Designing a minibinder for a Streptomyces TIGR04222 membrane protein

The surface this binder covers is mostly one face of a helix, where oily side chains lie beside acidic ones, along with some neighbouring loop residues. It belongs to a TIGR04222 domain-containing membrane protein from Streptomyces, and the sequence used may be just one domain of it. The structures and binding outcomes here are all computed predictions, with no affinity measurements behind them.

The target sequence: MDSDATNRLAPHEIAFLRGGRRAAATVAVLALQARGAIGPGRGGTMRTTGPAHGAGTDLPALPQLTKTVHAALYRPAGMRQLLDREPVALALIDLRFELTVAGLLRVFPPGRTRAGRRTLRDLRDRHPLPATGRGLSFDDRLLAVALYGDRALTRLVPRFAREAGLLGRGGTTERELPQSWGGGSGGFSCGSV

The starting binder, 63 residues long: DEAAIRALISRLEQLFRDFPGGSPRYERVFNRMVDRLEAKARDEKNKRRLRRLRRRFRRRARR

The predicted pose of the binder on its target:
Amino acid sequence: MDSDATNRLAPHEIAFLRGGRRAAATVAVLALQARGAIGPGRGGTMRTTGPAHGAGTDLPALPQLTKTVHAALYRPAGMRQLLDREPVALALIDLRFELTVAGLLRVFPPGRTRAGRRTLRDLRDRHPLPATGRGLSFDDRLLAVALYGDRALTRLVPRFAREAGLLGRGGTTERELPQSWGGGSGGFSCGSV
Amino acid sequence: DEAAIRALISRLEQLFRDFPGGSPRYERVFNRMVDRLEAKARDEKNKRRLRRLRRRFRRRARR
Repeated sequence: MDSDATNRLAPHEIAFLRGGRRAAATVAVLALQARGAIGPGRGGTMRTTGPAHGAGTDLPALPQLTKTVHAALYRPAGMRQLLDREPVALALIDLRFELTVAGLLRVFPPGRTRAGRRTLRDLRDRHPLPATGRGLSFDDRLLAVALYGDRALTRLVPRFAREAGLLGRGGTTERELPQSWGGGSGGFSCGSV
Repeated sequence: DEAAIRALISRLEQLFRDFPGGSPRYERVFNRMVDRLEAKARDEKNKRRLRRLRRRFRRRARR
């Protein structure tokens, strides 16, 4: 990491740096799925699969984005709808702000800084995409999805990715480099890449 | 760098307009962002924009 205090990026932060809102939310969803907190719903949706944790044993170790995504999936949603739910949209705005303050993203023109590009490259060099998921810890799967997106989803978590609708729209390349602050239907077309 | 802070202030002003009803989460995020930018701003014009924005936010928060 450069001179900033962001040297230990969490997987959802790495995902945002790589591919923006959808990438970060995908990592949050996978973290929840691994804990049994969400599962697939109908027609490429996601839903909570159990009650909130009991008093005093909530999800304290989860990042704010991940906790917010869990709460938002009390009503089933596909990824597009999930990203537009106000608590999730706000958490993603907060994440973009923090990455921007850390010097990894620019406000204008939107995108990664040189430090952001170097950070992602260095992480990918240290963590090549695994050839198989056999014997791979969940943390390593999560990191691979953060760094590699749809390639890692297809290789390492294909069933859940398909059932929850995580593949497809904008999942094949550098999906949606961050272009607008709000991250809604923006001025760039992630679907056409 | 001060241009980057100016751009972030503009986005924060847009956020204030876009989320006029303050939930506890919105209030926490907004205040933290203003605090972070105040600590980094060096240009007096940017500092004045942040002070004005915080005052407007406090007025709205008094429900």

The target's helix presents hydrophobic Leu90, Ile93, Phe97 and Val101 alongside acidic Asp94 and Glu98, and its loops add Val107 and Trp181. The binder meets them with two helices and the loop in between. Each variant is built on the best design so far, the current lead, and compared with it.

The first variant is Y26H. Tyr26, in the binder's second helix, rests against the target's Leu90. This binder is predicted to bind far more weakly than the starting design, which stays the lead. It has no reliable modelled position on the target. Histidine is smaller and more polar than tyrosine, so it probably makes a poorer cover for a leucine.

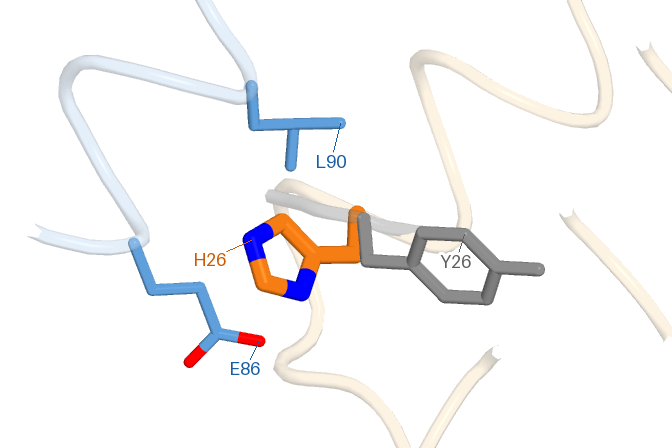
Y26H laid onto the earlier design's pose near Glu86 and Leu90, with the old side chain in gray, the new one in orange and target residues in blue. Dashes in these pictures mark polar contacts in a single prediction; some don't hold up in repeat predictions, and the text doesn't count them.

The next variant pairs Y26S with M33Q. Tyr26 covers Leu90, while the binder's Met33, further along the same helix, lies across the target's Ile93, Asp94 and Phe97. Introducing the pair sharply decreases predicted affinity, and again no dependable complex emerges. Both substitutions put polar groups against a largely oily surface, so either could be responsible.

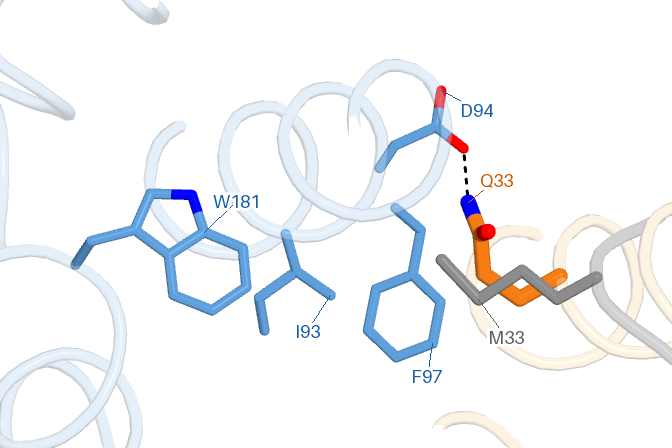
M33Q with the target's Ile93, Asp94, Phe97 and Trp181.

R25Q and R36V replace two arginines in the second helix. Arg25 hydrogen bonds to the target's Thr68 and leans on Leu90; Arg36 lies against Phe97 and forms a salt bridge with Glu98. The modelled interface after these substitutions is plausibly more stable, and this variant becomes the current lead. Gln25 hydrogen bonds to the backbone of Pro87 and touches that proline and Leu90, while Val36 meets Phe97 and Val101. The added hydrophobic contact and the backbone hydrogen bond may outweigh the lost salt bridge, though the two substitutions cannot be credited separately.

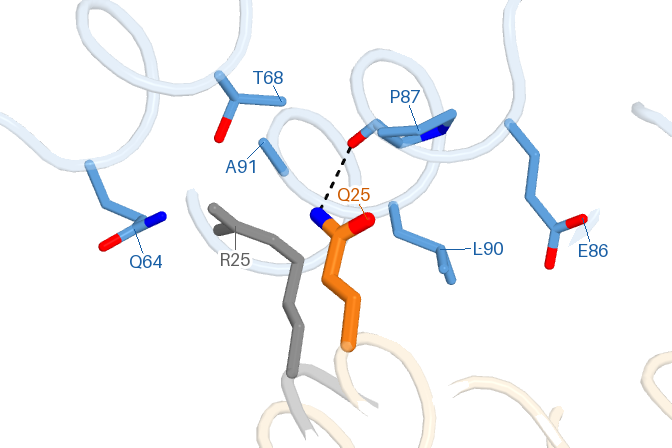
R25Q with the target's Gln64, Thr68, Glu86, Pro87, Leu90 and Ala91.

M33Y puts an aromatic ring in place of the methionine, which in the current lead touches Ile93 and Phe97. The substitution greatly weakens predicted binding and leaves the binder's placement uncertain. Tyrosine has ample nonpolar surface, but it is rigid, bulky and tipped with a hydroxyl. This central site probably favors a flexible, nonpolar chain that can mould itself to its neighbours.

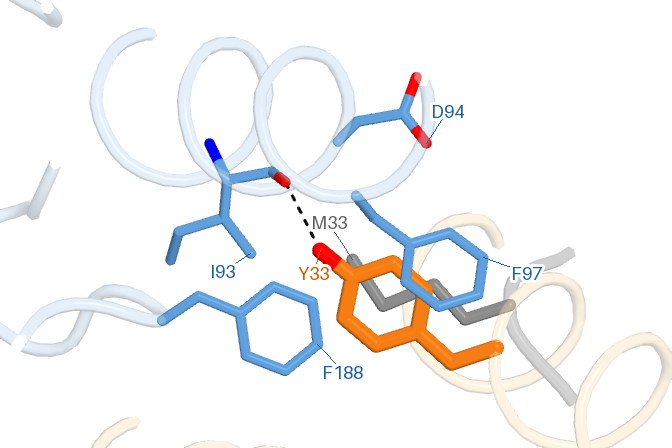
M33Y with the target's Ile93, Asp94, Phe97 and Phe188.

F19V alters the binder's loop, where Phe19 reaches the target's Leu90 and Ile93. This binder is expected to bind more weakly than the current lead. Val19 makes no consistent contact with the target, and the binder shifts position. Valine is hydrophobic too, but it seems too short to span the distance that the phenylalanine ring covers.

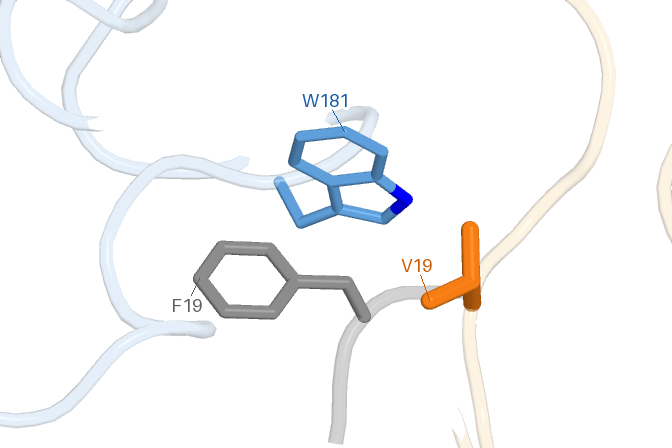
F19V, with the old binder laid onto the new pose and the target's Trp181 drawn.

Next, L15Q is combined with Q25R. Leu15, in the binder's first helix, touches Ile93, and Gln25 holds the backbone hydrogen bond to Pro87. Introducing these substitutions decreases predicted affinity by a wide margin, and the binder cannot be placed with confidence. The starting design docked with arginine at position 25, which casts suspicion on the polar glutamine beside Ile93. Still, the hydrogen bond donor at 25 changes too, and neither substitution is tested alone.

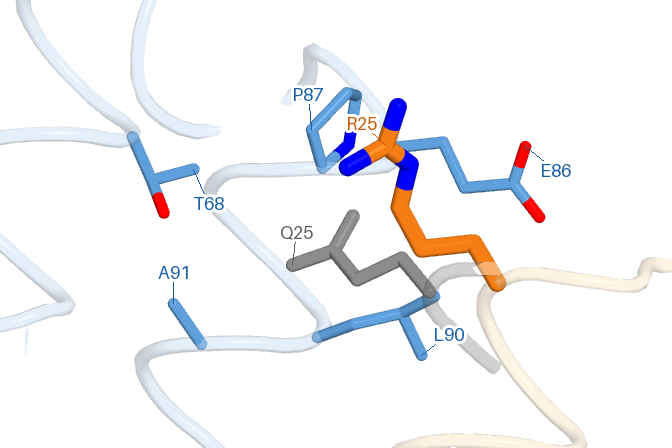
Q25R with the target's Thr68, Glu86, Pro87, Leu90 and Ala91.

Q25Y is a lone substitution for the glutamine that bonds to Pro87 and lies against Leu90. The predicted interface is plausibly far less stable, with no well-defined binding arrangement. A stiff ring probably cannot reproduce the hydrogen bond that a flexible polar side chain makes here, and it may crowd the site.

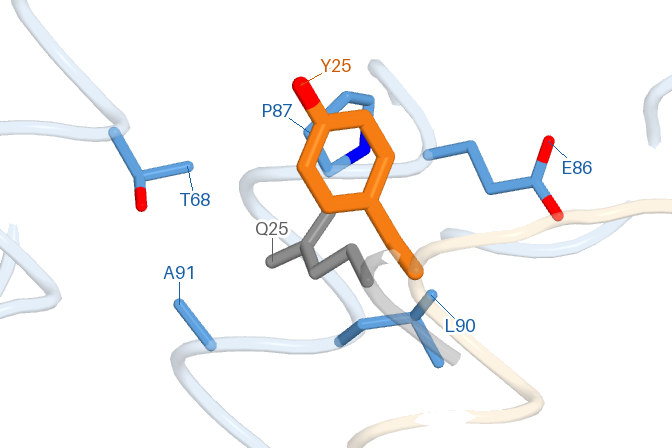
Q25Y with the target's Thr68, Glu86, Pro87, Leu90 and Ala91.

R11N shortens a side chain in the first helix, where the binder's Arg11 lies against the target's Val107 and Trp181. R11N improves predicted binding and is carried forward, joining Gln25 and Val36 in the current lead. Asn11 keeps the contact with Trp181 and gives up Val107, so extra contact at this position does not explain the gain. One possibility is that a long, charged side chain is costly to confine against these nonpolar residues.

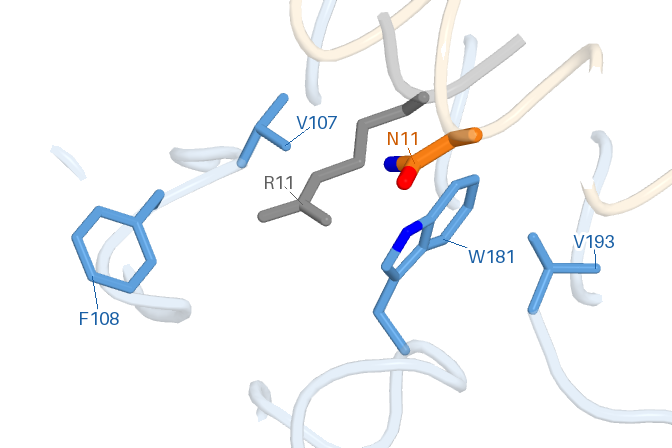
R11N with the target's Val107, Phe108, Trp181 and Val193.

N11Q and Q14A change neighbouring turns of that helix. Asn11 touches Trp181, and the binder's Gln14 touches Phe188 in a target loop. This binder is predicted to bind about as strongly as the current lead, which is kept. Gln11 reaches both Val107 and Trp181, while Ala14 has no lasting contact with the target. Either both changes matter little, or a gain at one position offsets a loss at the other.

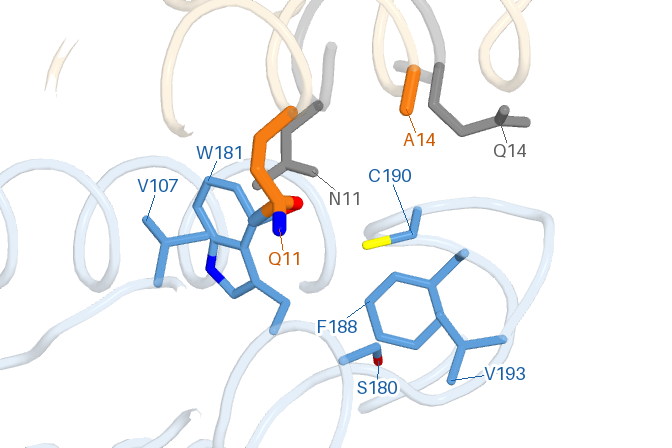
N11Q and Q14A with the target's Val107, Ser180, Trp181, Phe188, Cys190 and Val193.

A7K and K40T come together in the following variant. Ala7, in the first helix, sits against Val107, and Lys40, in the second, rests on Val101. Introducing them lowers predicted affinity steeply. Lys7 touches Val107 and Phe108, but Thr40 falls out of regular contact. Elsewhere, the binder's Leu8 loses Thr100 and Met33 loses Asp94. A bulky lysine may push the first helix outward, or threonine may lack the reach of lysine's long hydrocarbon stem; this variant cannot separate the two.

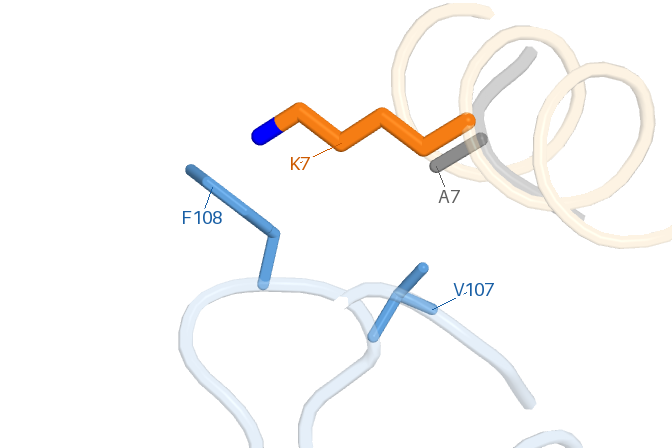
A7K with the target's Val107 and Phe108.

V36M lengthens the binder residue that sits against Phe97 and Val101. The computed interface is plausibly much less stable. Met36 keeps both partners and adds Glu98, while Met33 loses its contact with Asp94. Those changes alone hardly explain so large a drop, but a compact side chain may let the helices sit together more comfortably.

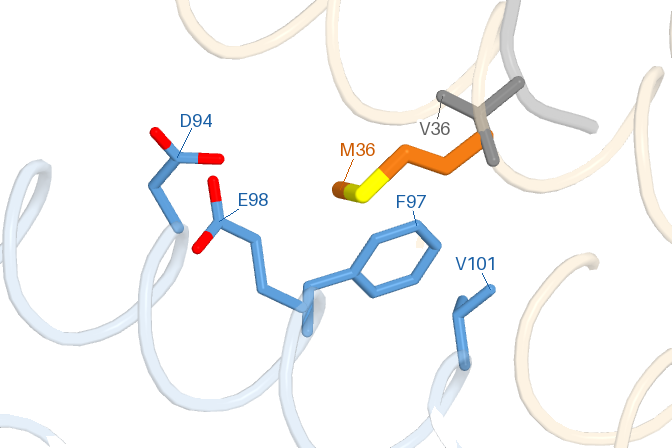
V36M with the target's Asp94, Phe97, Glu98 and Val101.

M33R offers a positive charge where Met33 spans Ile93, Asp94 and Phe97. It weakens predicted binding severely, and no trustworthy complex is found. Although Asp94 could in principle pair with an arginine, the charge would also lie between two hydrophobic residues. As with glutamine and tyrosine, the likely trouble is a polar group in a space suited to a slim, oily chain.

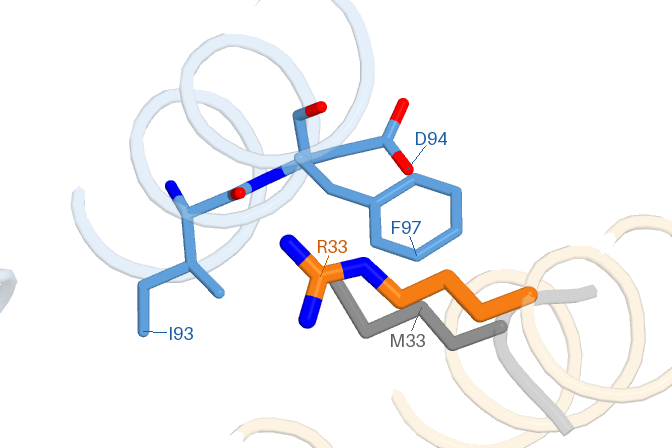
M33R with the target's Ile93, Asp94 and Phe97.

N11L and Q14E replace the asparagine against Trp181 and the glutamine against Phe188. This binder is predicted to bind more weakly than the current lead. Leu11 contacts Val107 and Trp181, Glu14 only grazes Phe188, and the binder's Phe19 loses its contact with Glu86. A negative charge may be unwelcome beside the Phe188 ring, or leucine may fit less well than an amide, but neither effect is isolated.

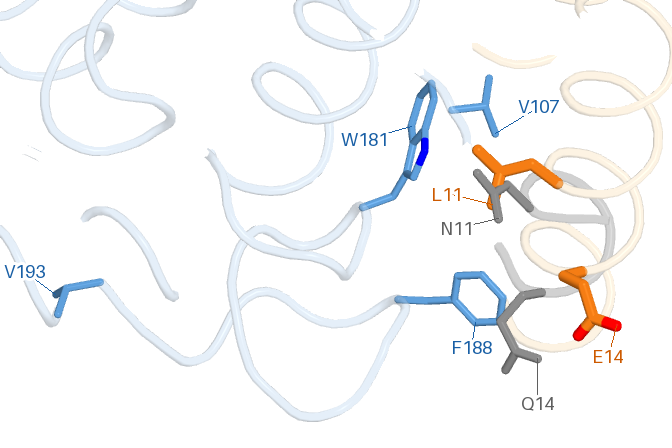
N11L and Q14E with the target's Val107, Trp181, Phe188 and Val193.

L15V trims a leucine that, in the current lead, only brushes Leu90 and Ile93. Introducing it leaves predicted affinity essentially unchanged, and the lead keeps Leu15. Val15 touches Ile93 and Trp181, while Met33 again parts from Asp94, evidently without much net cost. Position 15 seems to accept either of these hydrophobic side chains.

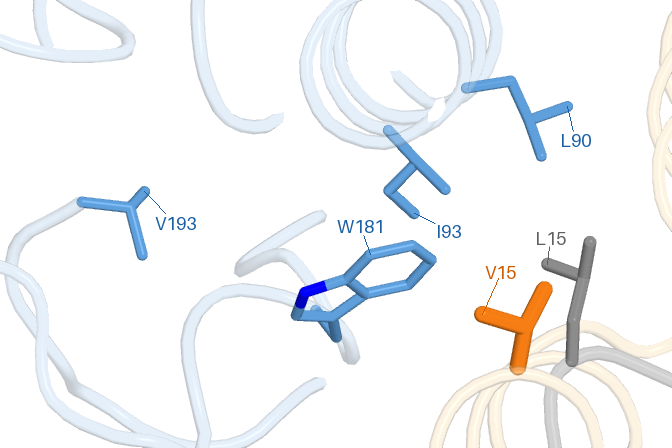
L15V with the target's Leu90, Ile93, Trp181 and Val193.

R32L and V36Q change adjacent turns of the second helix. The binder's Arg32 forms salt bridges with Asp94 and Glu98, and Val36 covers Phe97 and Val101. The predicted interface is plausibly far less stable, and the binder finds no convincing position. Both substitutions run against the local chemistry, putting an oily residue opposite the acids and a polar one opposite the hydrophobic patch, so both may contribute.

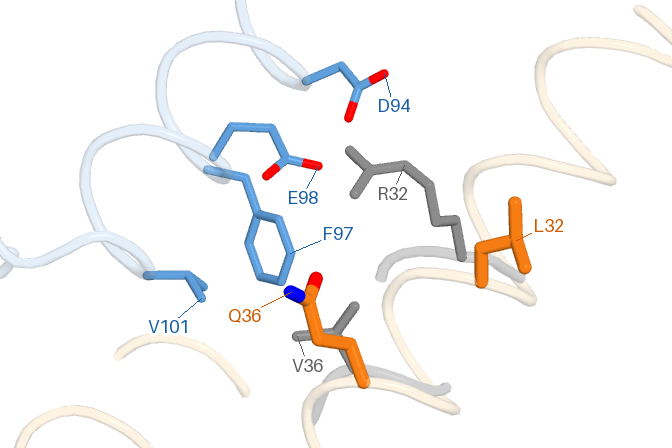
R32L and V36Q laid onto the earlier design's pose, with the target's Asp94, Phe97, Glu98 and Val101.

The best design overall carries R11N, R25Q and R36V. It is predicted to bind far better than the starting design, and its interface is modelled with confidence.

Its sequence: DEAAIRALISNLEQLFRDFPGGSPQYERVFNRMVDVLEAKARDEKNKRRLRRLRRRFRRRARR

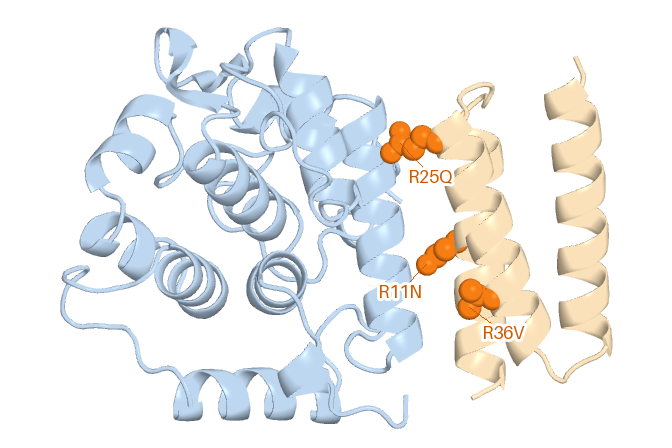
The whole final complex, with the target in pale blue, the binder in pale orange and the side chains that differ from the start as orange spheres.

For this target, the predictions favor hydrophobic cover along the exposed helix, with each side chain sized to its site. That means large aromatics at binder positions 19 and 26 around Leu90, flexible methionine at 33 over Ile93 and Phe97, and compact valine at 36 against Phe97 and Val101. Leu8 and Leu37 also meet Phe97, though neither is varied, and position 15 accepts leucine or valine. The favored polar residues are glutamine at 25 for the Pro87 backbone, arginine at 32 for Asp94 and Glu98, and a neutral amide at 11 beside Trp181, with only Asn11 tested as a lone substitution.

The predictions argue against polar or bulky replacements at 33, smaller residues at 19 or 26, tyrosine at 25 and methionine at 36. On the weaker evidence of paired substitutions, they also favor keeping Ala7 small, Lys40 long, position 14 uncharged and position 15 nonpolar.